The starting design is a 124-residue nanobody that sits against a largely helical face of its target, a NIPSNAP domain-containing protein from Pseudomonas, with CDR3 reaching across to the neighbouring strands. Structures and outcomes alike are computed, not measured: each effect comes from comparing predicted interfaces.

Target sequence: MITCHVKYVIDPYQVPAFESYSRHWIRVVTRMGGNHHGYFLPAEGANNIAYCLFSFSSLADYEQYRREAGVDPECVQLVTQATEQKLILSYERSFLRPILD

Starting nanobody: EVQLLESGGGEVQPGGSLRLSCAASGFTLSSSRTSWYRQAPGKQREWVSYITKEGQTYYAESVKGRFTISRDNAKNTLYLQMSSLRAEDTAVYYCAKIDFDDDGGFPFLADIVWGQGTLVTVKP

Co-folded model of the target and the binder:
Amino acid sequence: MITCHVKYVIDPYQVPAFESYSRHWIRVVTRMGGNHHGYFLPAEGANNIAYCLFSFSSLADYEQYRREAGVDPECVQLVTQATEQKLILSYERSFLRPILD
Amino acid sequence: EVQLLESGGGEVQPGGSLRLSCAASGFTLSSSRTSWYRQAPGKQREWVSYITKEGQTYYAESVKGRFTISRDNAKNTLYLQMSSLRAEDTAVYYCAKIDFDDDGGFPFLADIVWGQGTLVTVKP
């Protein structure tokens, strides 16, 4: 099992729009065979940092998800809208070995 | 320089048909994701249809069965064939070139180039 961790630098004036974006991504990852552990939005401290975590059985399954997401119309629409709205200023993506027991 | 030039808009009666064209220059259509969007007065731009690099086609639910996206690689031109047009299809139609920042998979960001748009009016 492999866990994808994403750190976002987001526009602090558009947190509600990022929340809507995030809810759509939870659904997308789930329907594409992933286990989404949620988005974590600014609460206390930095007002522009958000995180998400989701897992696949392997890096190969993650790669298949990436390929499908790259052609999926909902995914393309989400990325296009987020880009046009400048919701996300930058991001870091990391792959981690989970301990969930 | 990447450019997209839409044409073929006009006035049409309900139930009518229209074909939009988008001439591309500065890149090869089959090397990018290309899409049609539309914007009705006072509304946000919304996705209509897109075609993958491999030629697979996708449609918004509101246009499925009525609109067909296609491309002619020899003419480097993207098309949208519209039929069974309705008043709610009245909008400025845009073509777009969409390049993801992760060139082998799912990206978080994209570079988007828009055309200037072509107006479609479906008369009541």

Numbering runs sequentially along each chain and follows no antibody scheme. The binder's Arg33, Tyr50, Thr52, Tyr58 and Phe100 gather around the target's stretch from Gly70 to Val79. Framework residues Tyr37, Trp47 and Trp114, together with Ala110 and Ile112 of CDR3, follow the target helix as far as Glu84. Elsewhere in CDR3, Phe106 rests against the target's Trp25, Arg66 and Ala69, while Asp101, Asp102, Phe108 and Leu109 face the target's strands around Tyr91 and Arg93. Each mutant is made from, and compared with, the best design so far, which I call the baseline.

With glutamine in place of Arg33 in CDR1, the nanobody is predicted to perform on a par with the baseline. The arginine hydrogen-bonds to the backbone of target Gly70, whereas glutamine only grazes Gly70, Val71 and Val76, and binder Phe108 comes away from target Tyr91. The hydrogen bond seems dispensable, but with nothing gained, Arg33 stays.

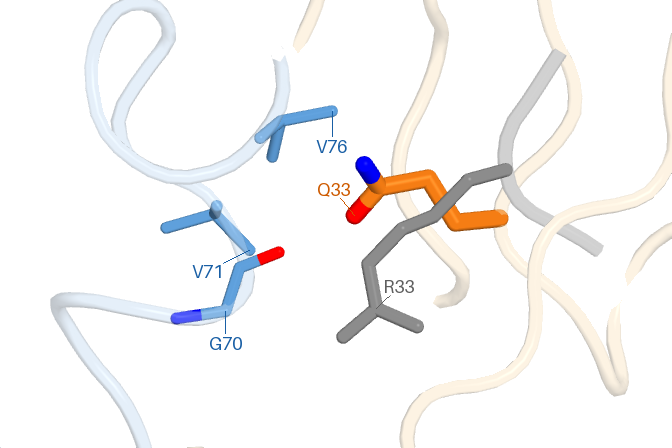
Glutamine (new side chain, orange) in place of Arg33 (old side chain, gray), with target Gly70, Val71 and Val76 in blue. Each close-up shows one of several predicted models, with close polar atoms joined by dashes; the discussion ignores those that don't recur across predictions.

Asparagine in place of Ile112 in CDR3 greatly weakens the modelled interface. Isoleucine lies across Thr80, Thr83 and Glu84 of the target helix, and the mutant cannot be placed with confidence. A polar amide is probably a poor cover for the threonine methyl groups and the aliphatic stem of the glutamate.

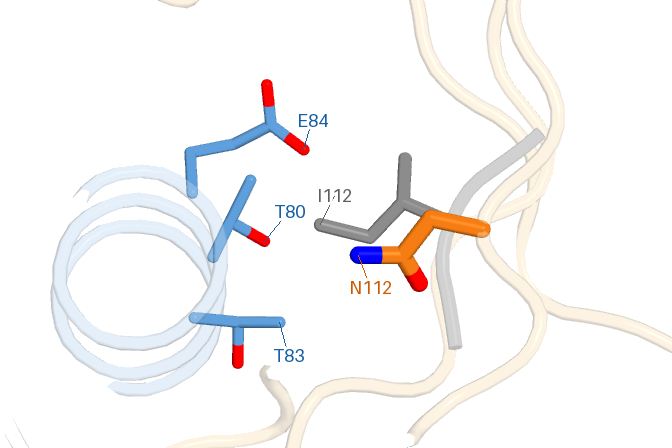
Asparagine in place of Ile112, laid onto the baseline pose, with target Thr80, Thr83 and Glu84.

Glutamine in place of Phe100, also in CDR3, lowers the predicted affinity. The ring sits against target Gly70, Val76 and Val79, and with glutamine no reliable binding mode emerges. A glycine beside valines makes a nonpolar surface that should suit a flat ring while offering an amide little.

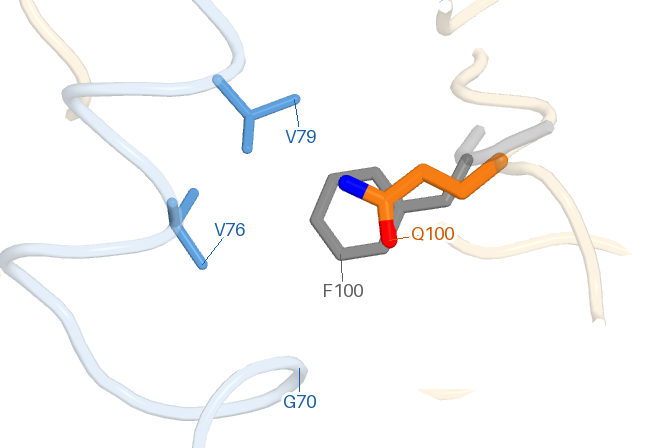
Glutamine in place of Phe100, beside target Gly70, Val76 and Val79.

Arginine in place of Asp101 together with leucine in place of Phe106, both in CDR3, is computed to be affinity-neutral. The aspartate's hydrogen bond and packing with target Tyr91 disappear, and arginine finds no lasting partner. Leucine leaves the phenylalanine's site and just brushes target Val6, Tyr62 and Arg93. Meanwhile binder Phe108 moves from the target's strands to its Trp25 and Val79, so the loop may compensate by rearranging. Neither mutation is kept.

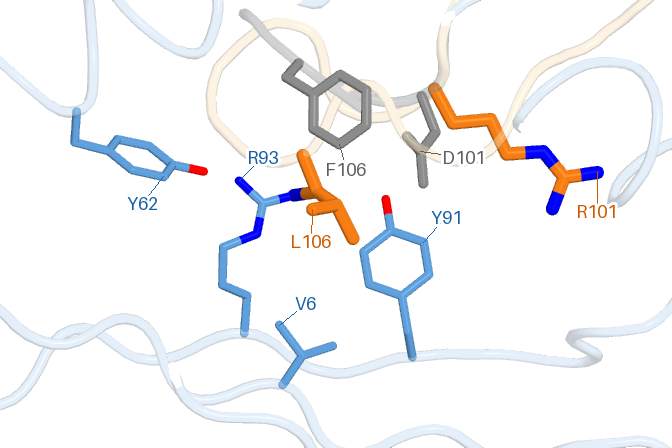
Arginine in place of Asp101 and leucine in place of Phe106, with the old binder laid onto the new pose near target Val6, Tyr62, Tyr91 and Arg93.

The form with tyrosine in place of Ile112 is predicted to perform far worse than the baseline. The isoleucine's fit against target Thr80, Thr83 and Glu84 gives way to an uncertain placement of the binder. Taken with the asparagine result, this suggests that the site needs a side chain that is compact as well as nonpolar.

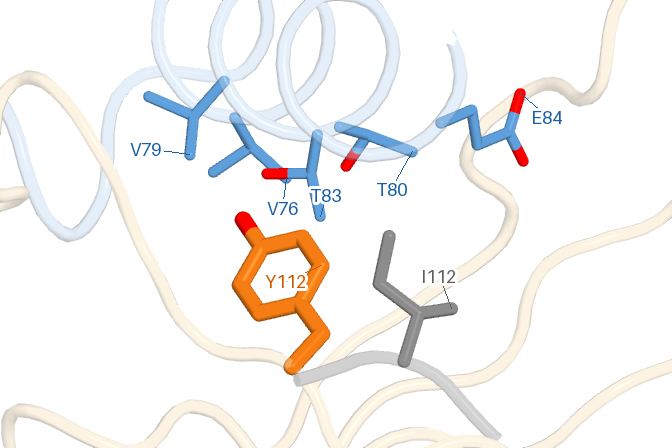
Tyrosine in place of Ile112, with target Val76, Val79, Thr80, Thr83 and Glu84.

In the model, tyrosine in place of Phe106 leaves the interface about as strong as before, so the baseline stands. Packing against target Trp25, Arg66 and Ala69 dwindles to a light touch on Arg66, while binder Asp103 gains a backbone hydrogen bond with that arginine. Either the new bond offsets the loss, or the ring contributes little to begin with.

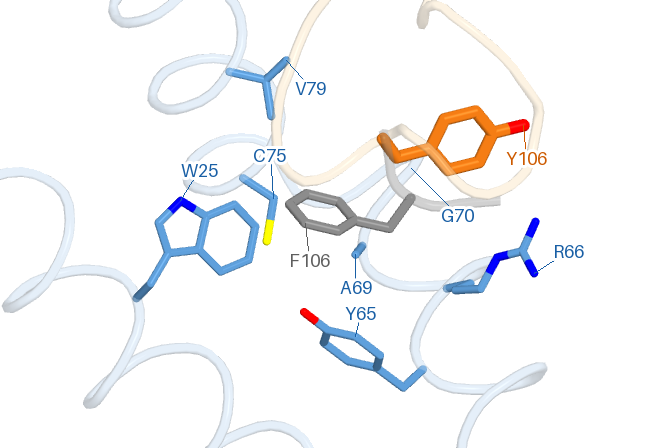
Tyrosine in place of Phe106, among target residues including Trp25, Tyr65, Arg66 and Ala69.

Methionine in place of Thr34 in CDR1, with phenylalanine in place of Tyr58 in CDR2, leaves predicted affinity essentially as it is. Neither side chain at binder position 34 engages the target steadily. The ring at 58 stays on target Pro73 and also reaches Val71, which suggests that its hydroxyl is unnecessary. The pair is not carried forward.

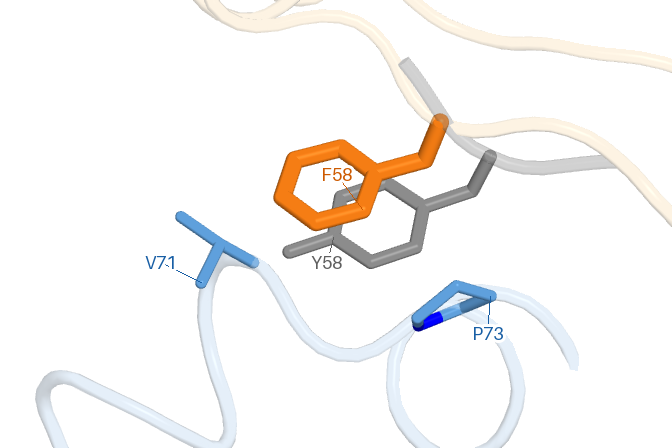
Phenylalanine in place of Tyr58, with target Val71 and Pro73.

Alanine in place of Phe106 is predicted to enhance affinity, and this mutant becomes the baseline. Where the ring meets target Trp25, Arg66 and Ala69, alanine tucks against Tyr65 and Arg66 and makes a backbone hydrogen bond with Arg93. My reading is that a small side chain lets the main chain approach the target, something the bulkier leucine and tyrosine would not allow as readily.

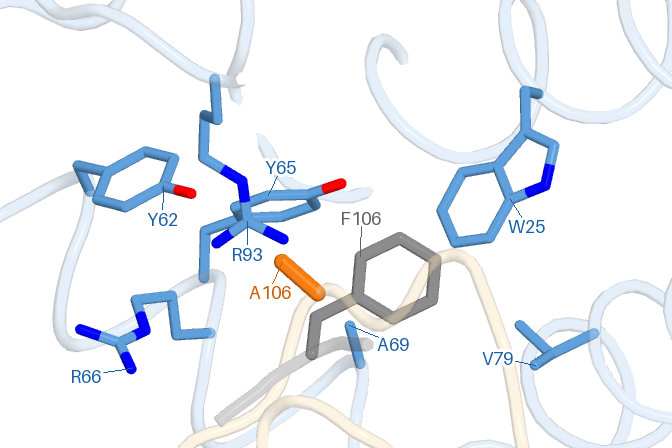
Alanine in place of Phe106, among target residues including Trp25, Tyr65, Arg66, Ala69 and Arg93.

With glycines in place of both Phe100 and Asp102, the binder fares far worse than the baseline in the prediction. It loses the ring's packing on target Gly70, Val76 and Val79, along with the salt bridges that the aspartate now makes to target Arg66 and Arg93. The pose shifts, and although binder Asp101 picks up target Arg66, the binder's Tyr37 and Tyr50 lose their hydrogen bonds. The cost cannot be divided between the two mutations.

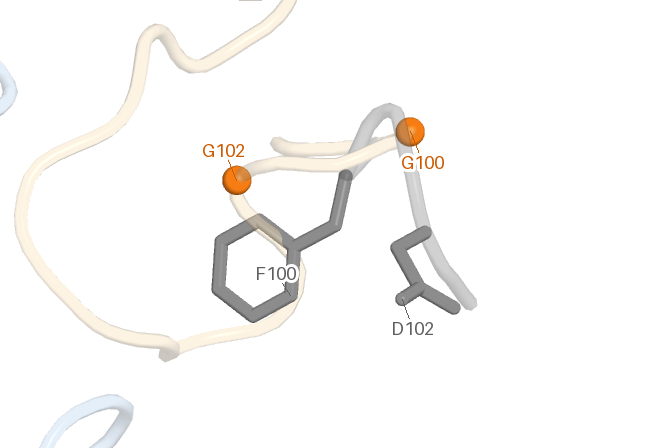
Glycines in place of Phe100 and Asp102, with the old binder laid onto the new pose and no target residue near enough to draw.

Alanine in place of Phe100, on its own, severely weakens the computed interface. There is no trustworthy pose to inspect, but a methyl group presumably cannot span target Gly70, Val76 and Val79 as the ring does. The same truncation thus has opposite effects at binder positions 100 and 106, although both rings make contact in the starting design.

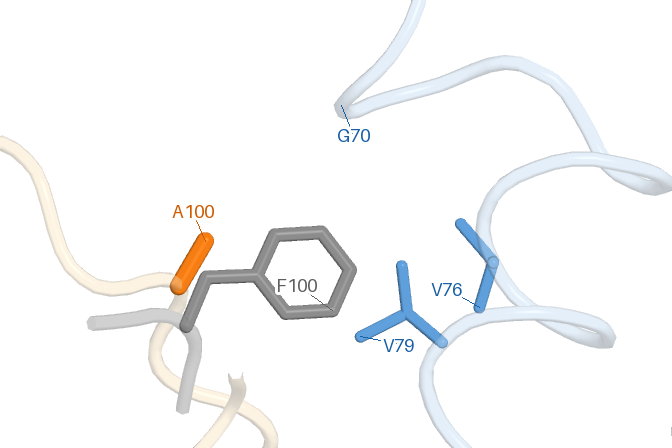
Alanine in place of Phe100, with target Gly70, Val76 and Val79.

Proline in place of Gly104 in CDR3 weakens the expected affinity. Glycine makes a main-chain hydrogen bond with the backbone of target Arg67; proline instead leans on target Glu63 and forms a backbone hydrogen bond with Arg93. Binder Gly105 and Phe108 gain contacts, but others go, including the salt bridge from binder Asp102 to target Arg66. Proline restricts the backbone and has no amide hydrogen, so it may force a less suitable turn.

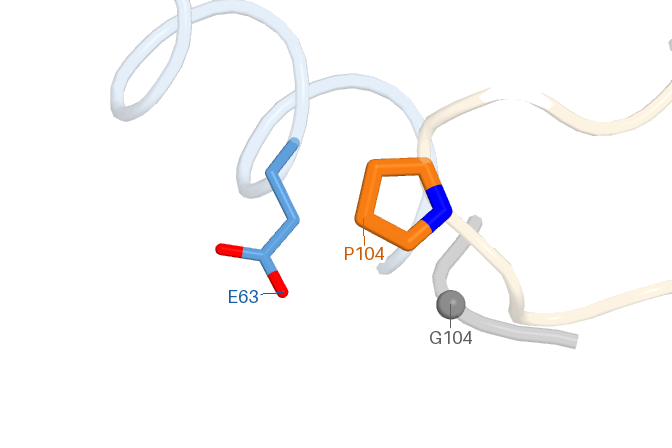
Proline in place of Gly104, with the old binder laid onto the new pose near target Glu63.

Tyrosine in place of Asp102 combined with methionine in place of Pro107 is predicted to reduce affinity sharply. Tyrosine keeps packing and a backbone hydrogen bond at target Arg66 but cannot form the aspartate's salt bridges. Methionine trades the proline's contact with target Val79 for Tyr8, Tyr21 and Ile88. The binder shifts, and its Tyr37 and Tyr50 again lose their hydrogen bonds. The lost charge, the longer side chain at 107, or both could be responsible.

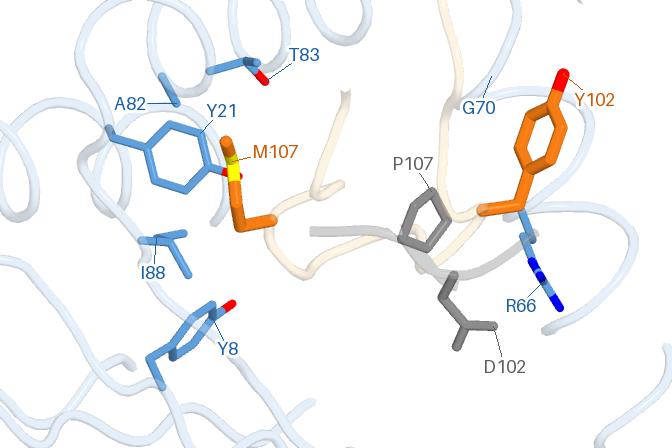
Tyrosine in place of Asp102 and methionine in place of Pro107, with the old binder laid onto the new pose and target residues including Tyr8, Tyr21, Arg66 and Ile88.

The form with phenylalanine in place of Tyr58 and glycine in place of Pro107 is predicted to outperform the baseline, and both mutations are carried forward. The ring at 58 remains on target Pro73, while glycine gives up the proline's packing on target Val79 and only skims Tyr91. Binder Ile98 gains target Val76, but the links from binder Tyr37 to target Gln77 and from binder Arg45 to target Glu84 disappear. These contacts do not explain the gain. A more flexible CDR3 might, although the glycine is not tested alone.

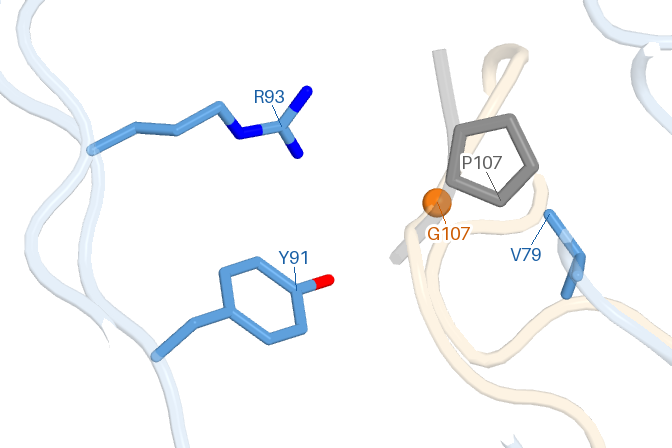
Glycine in place of Pro107, with target Val79, Tyr91 and Arg93.

Threonine in place of Phe100 makes the modelled interface much weaker. Of the target patch formed by Gly70, Val76 and Val79, threonine reaches only Val79, and faintly. Binder Arg33 takes over from Ile98 against target Val76, apparently to little benefit. As with glutamine and alanine, the likely problem is the loss of a broad hydrophobic face.

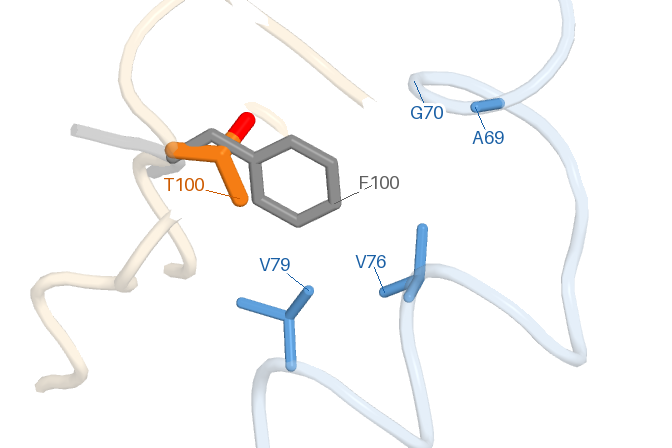
Threonine in place of Phe100, with target Ala69, Gly70, Val76 and Val79.

Threonine in place of Phe108 in CDR3 greatly improves predicted affinity and gives a new baseline. Before the change, the ring lies against target Tyr91 and Arg93; threonine instead packs against Val79 and hydrogen-bonds to Arg93. Binder Asp102 also gains a hydrogen bond to target Tyr91. With a methyl and a hydroxyl, threonine seems well matched to this mixed surface, and its smaller size may help the loop settle.

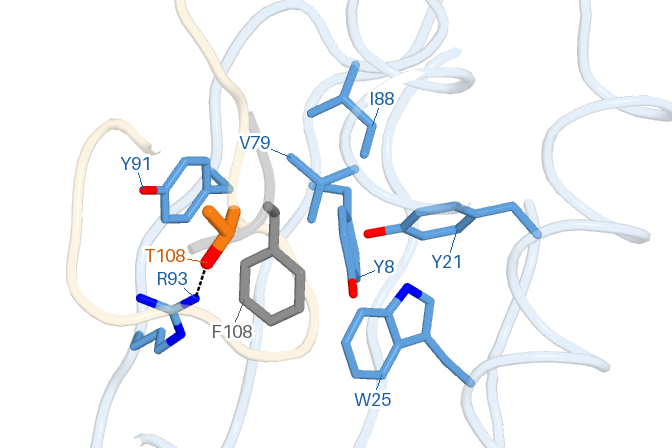
Threonine in place of Phe108, among target residues including Val79, Tyr91 and Arg93.

Valine in place of Ile112 is an affinity-neutral change in the prediction, and isoleucine is retained. Valine holds on to target Thr80 but not Thr83 or Glu84. Elsewhere, binder Arg33 gains target Val76, and binder Leu109 loses target Ala82. Set beside asparagine and tyrosine, this suggests that branched aliphatic character matters more here than full reach.

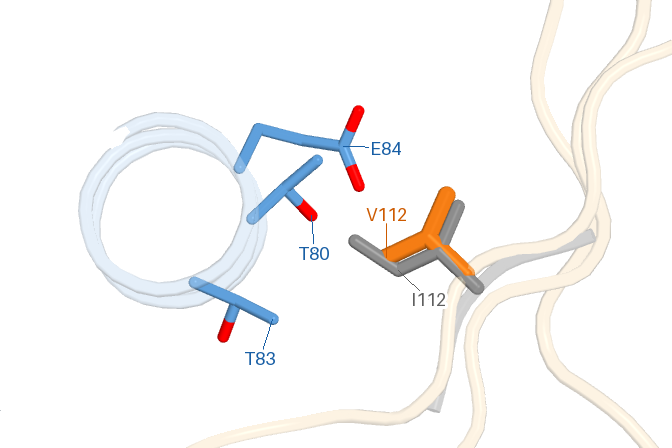
Valine in place of Ile112, with target Thr80, Thr83 and Glu84.

With tryptophan in place of Tyr50 in CDR2, the binder is predicted to do far worse than the baseline. Tyrosine hydrogen-bonds to the backbone of target Val71 and nestles among Val71, Pro73 and Val76. Tryptophan keeps the valines but loses both the bond and Pro73, and new contacts from binder Tyr37 and Ile98 to target Thr80 do not make up for it. The larger indole probably cannot place a donor where the tyrosine hydroxyl sits.

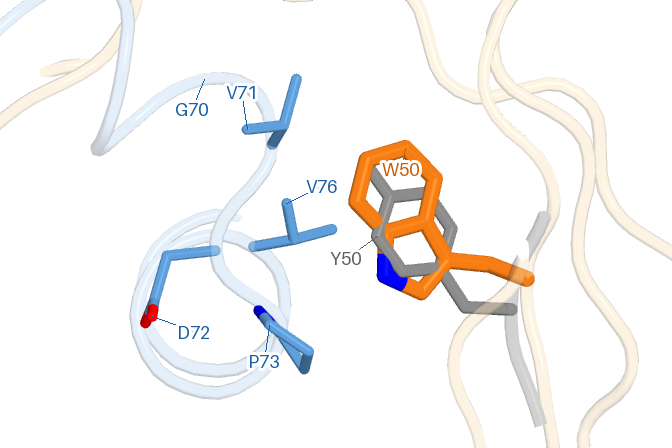
Tryptophan in place of Tyr50, with target Gly70, Val71, Asp72, Pro73 and Val76.

Proline in place of Gly105 plus methionine in place of Leu109, both in CDR3, greatly weakens the predicted interface. Proline turns the glycine's glancing contacts into packing on target Tyr65, Arg66 and Arg93, with a backbone hydrogen bond to Arg93. Methionine keeps target Ile88 and Tyr91 and swaps Ala82 for Leu89. However, binder Gly104 loses its backbone bond to target Arg66, and binder Ala106 comes off target Phe54. Distortion of the loop may outweigh the added packing, though neither mutation is isolated.

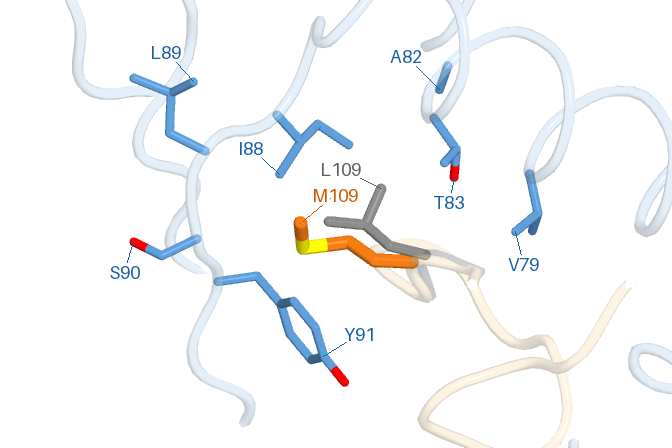
Methionine in place of Leu109, among target residues including Ala82, Ile88, Leu89 and Tyr91.

The best design overall carries phenylalanine in place of Tyr58, alanine in place of Phe106, glycine in place of Pro107 and threonine in place of Phe108. It is predicted to bind far better than the start, with a confidently modelled interface. In that complex, binder Ala106 packs against target Trp25 and Phe54 and makes backbone hydrogen bonds with Tyr65 and Arg93, while binder Gly107 makes a backbone hydrogen bond with target Tyr21.

Final nanobody: EVQLLESGGGEVQPGGSLRLSCAASGFTLSSSRTSWYRQAPGKQREWVSYITKEGQTFYAESVKGRFTISRDNAKNTLYLQMSSLRAEDTAVYYCAKIDFDDDGGAGTLADIVWGQGTLVTVKP

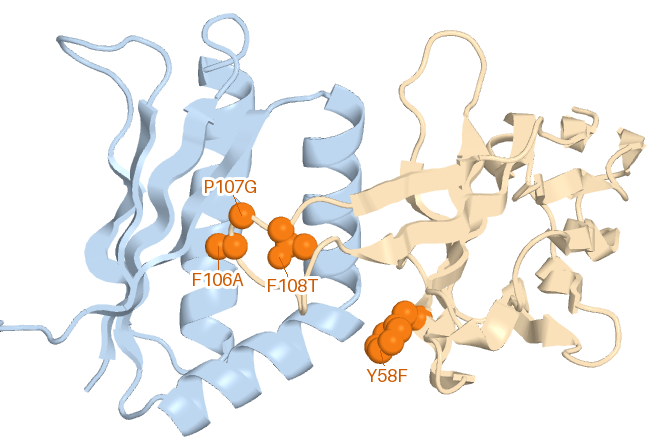
The whole final complex, with the target in pale blue, the binder in pale orange and the side chains that differ from the start as orange spheres.

Along the target's helical face, the predictions favor closely fitted hydrophobic anchors from the binder. These are phenylalanine at 100 over target Gly70, Val76 and Val79, tyrosine at 50 bonding to the backbone of target Val71, and isoleucine or valine at 112 against target Thr80. They disfavor small or polar residues at 100, tryptophan at 50, and asparagine or tyrosine at 112. Binder positions 33 and 58 appear more forgiving.

Toward the target's strands, the predictions favor a slim CDR3 whose backbone can form hydrogen bonds, with alanine at 106, threonine at 108 and, less certainly, glycine at 107. Aromatic rings at 106 and 108 are predicted to serve less well than these smaller residues. Proline is disfavored at binder position 104 and, on the evidence of a paired mutation, perhaps at 105. With the same caution, the predictions favor keeping the binder's Leu109 against target Ile88 and Tyr91, and its acidic Asp102 facing target Arg66 and Arg93.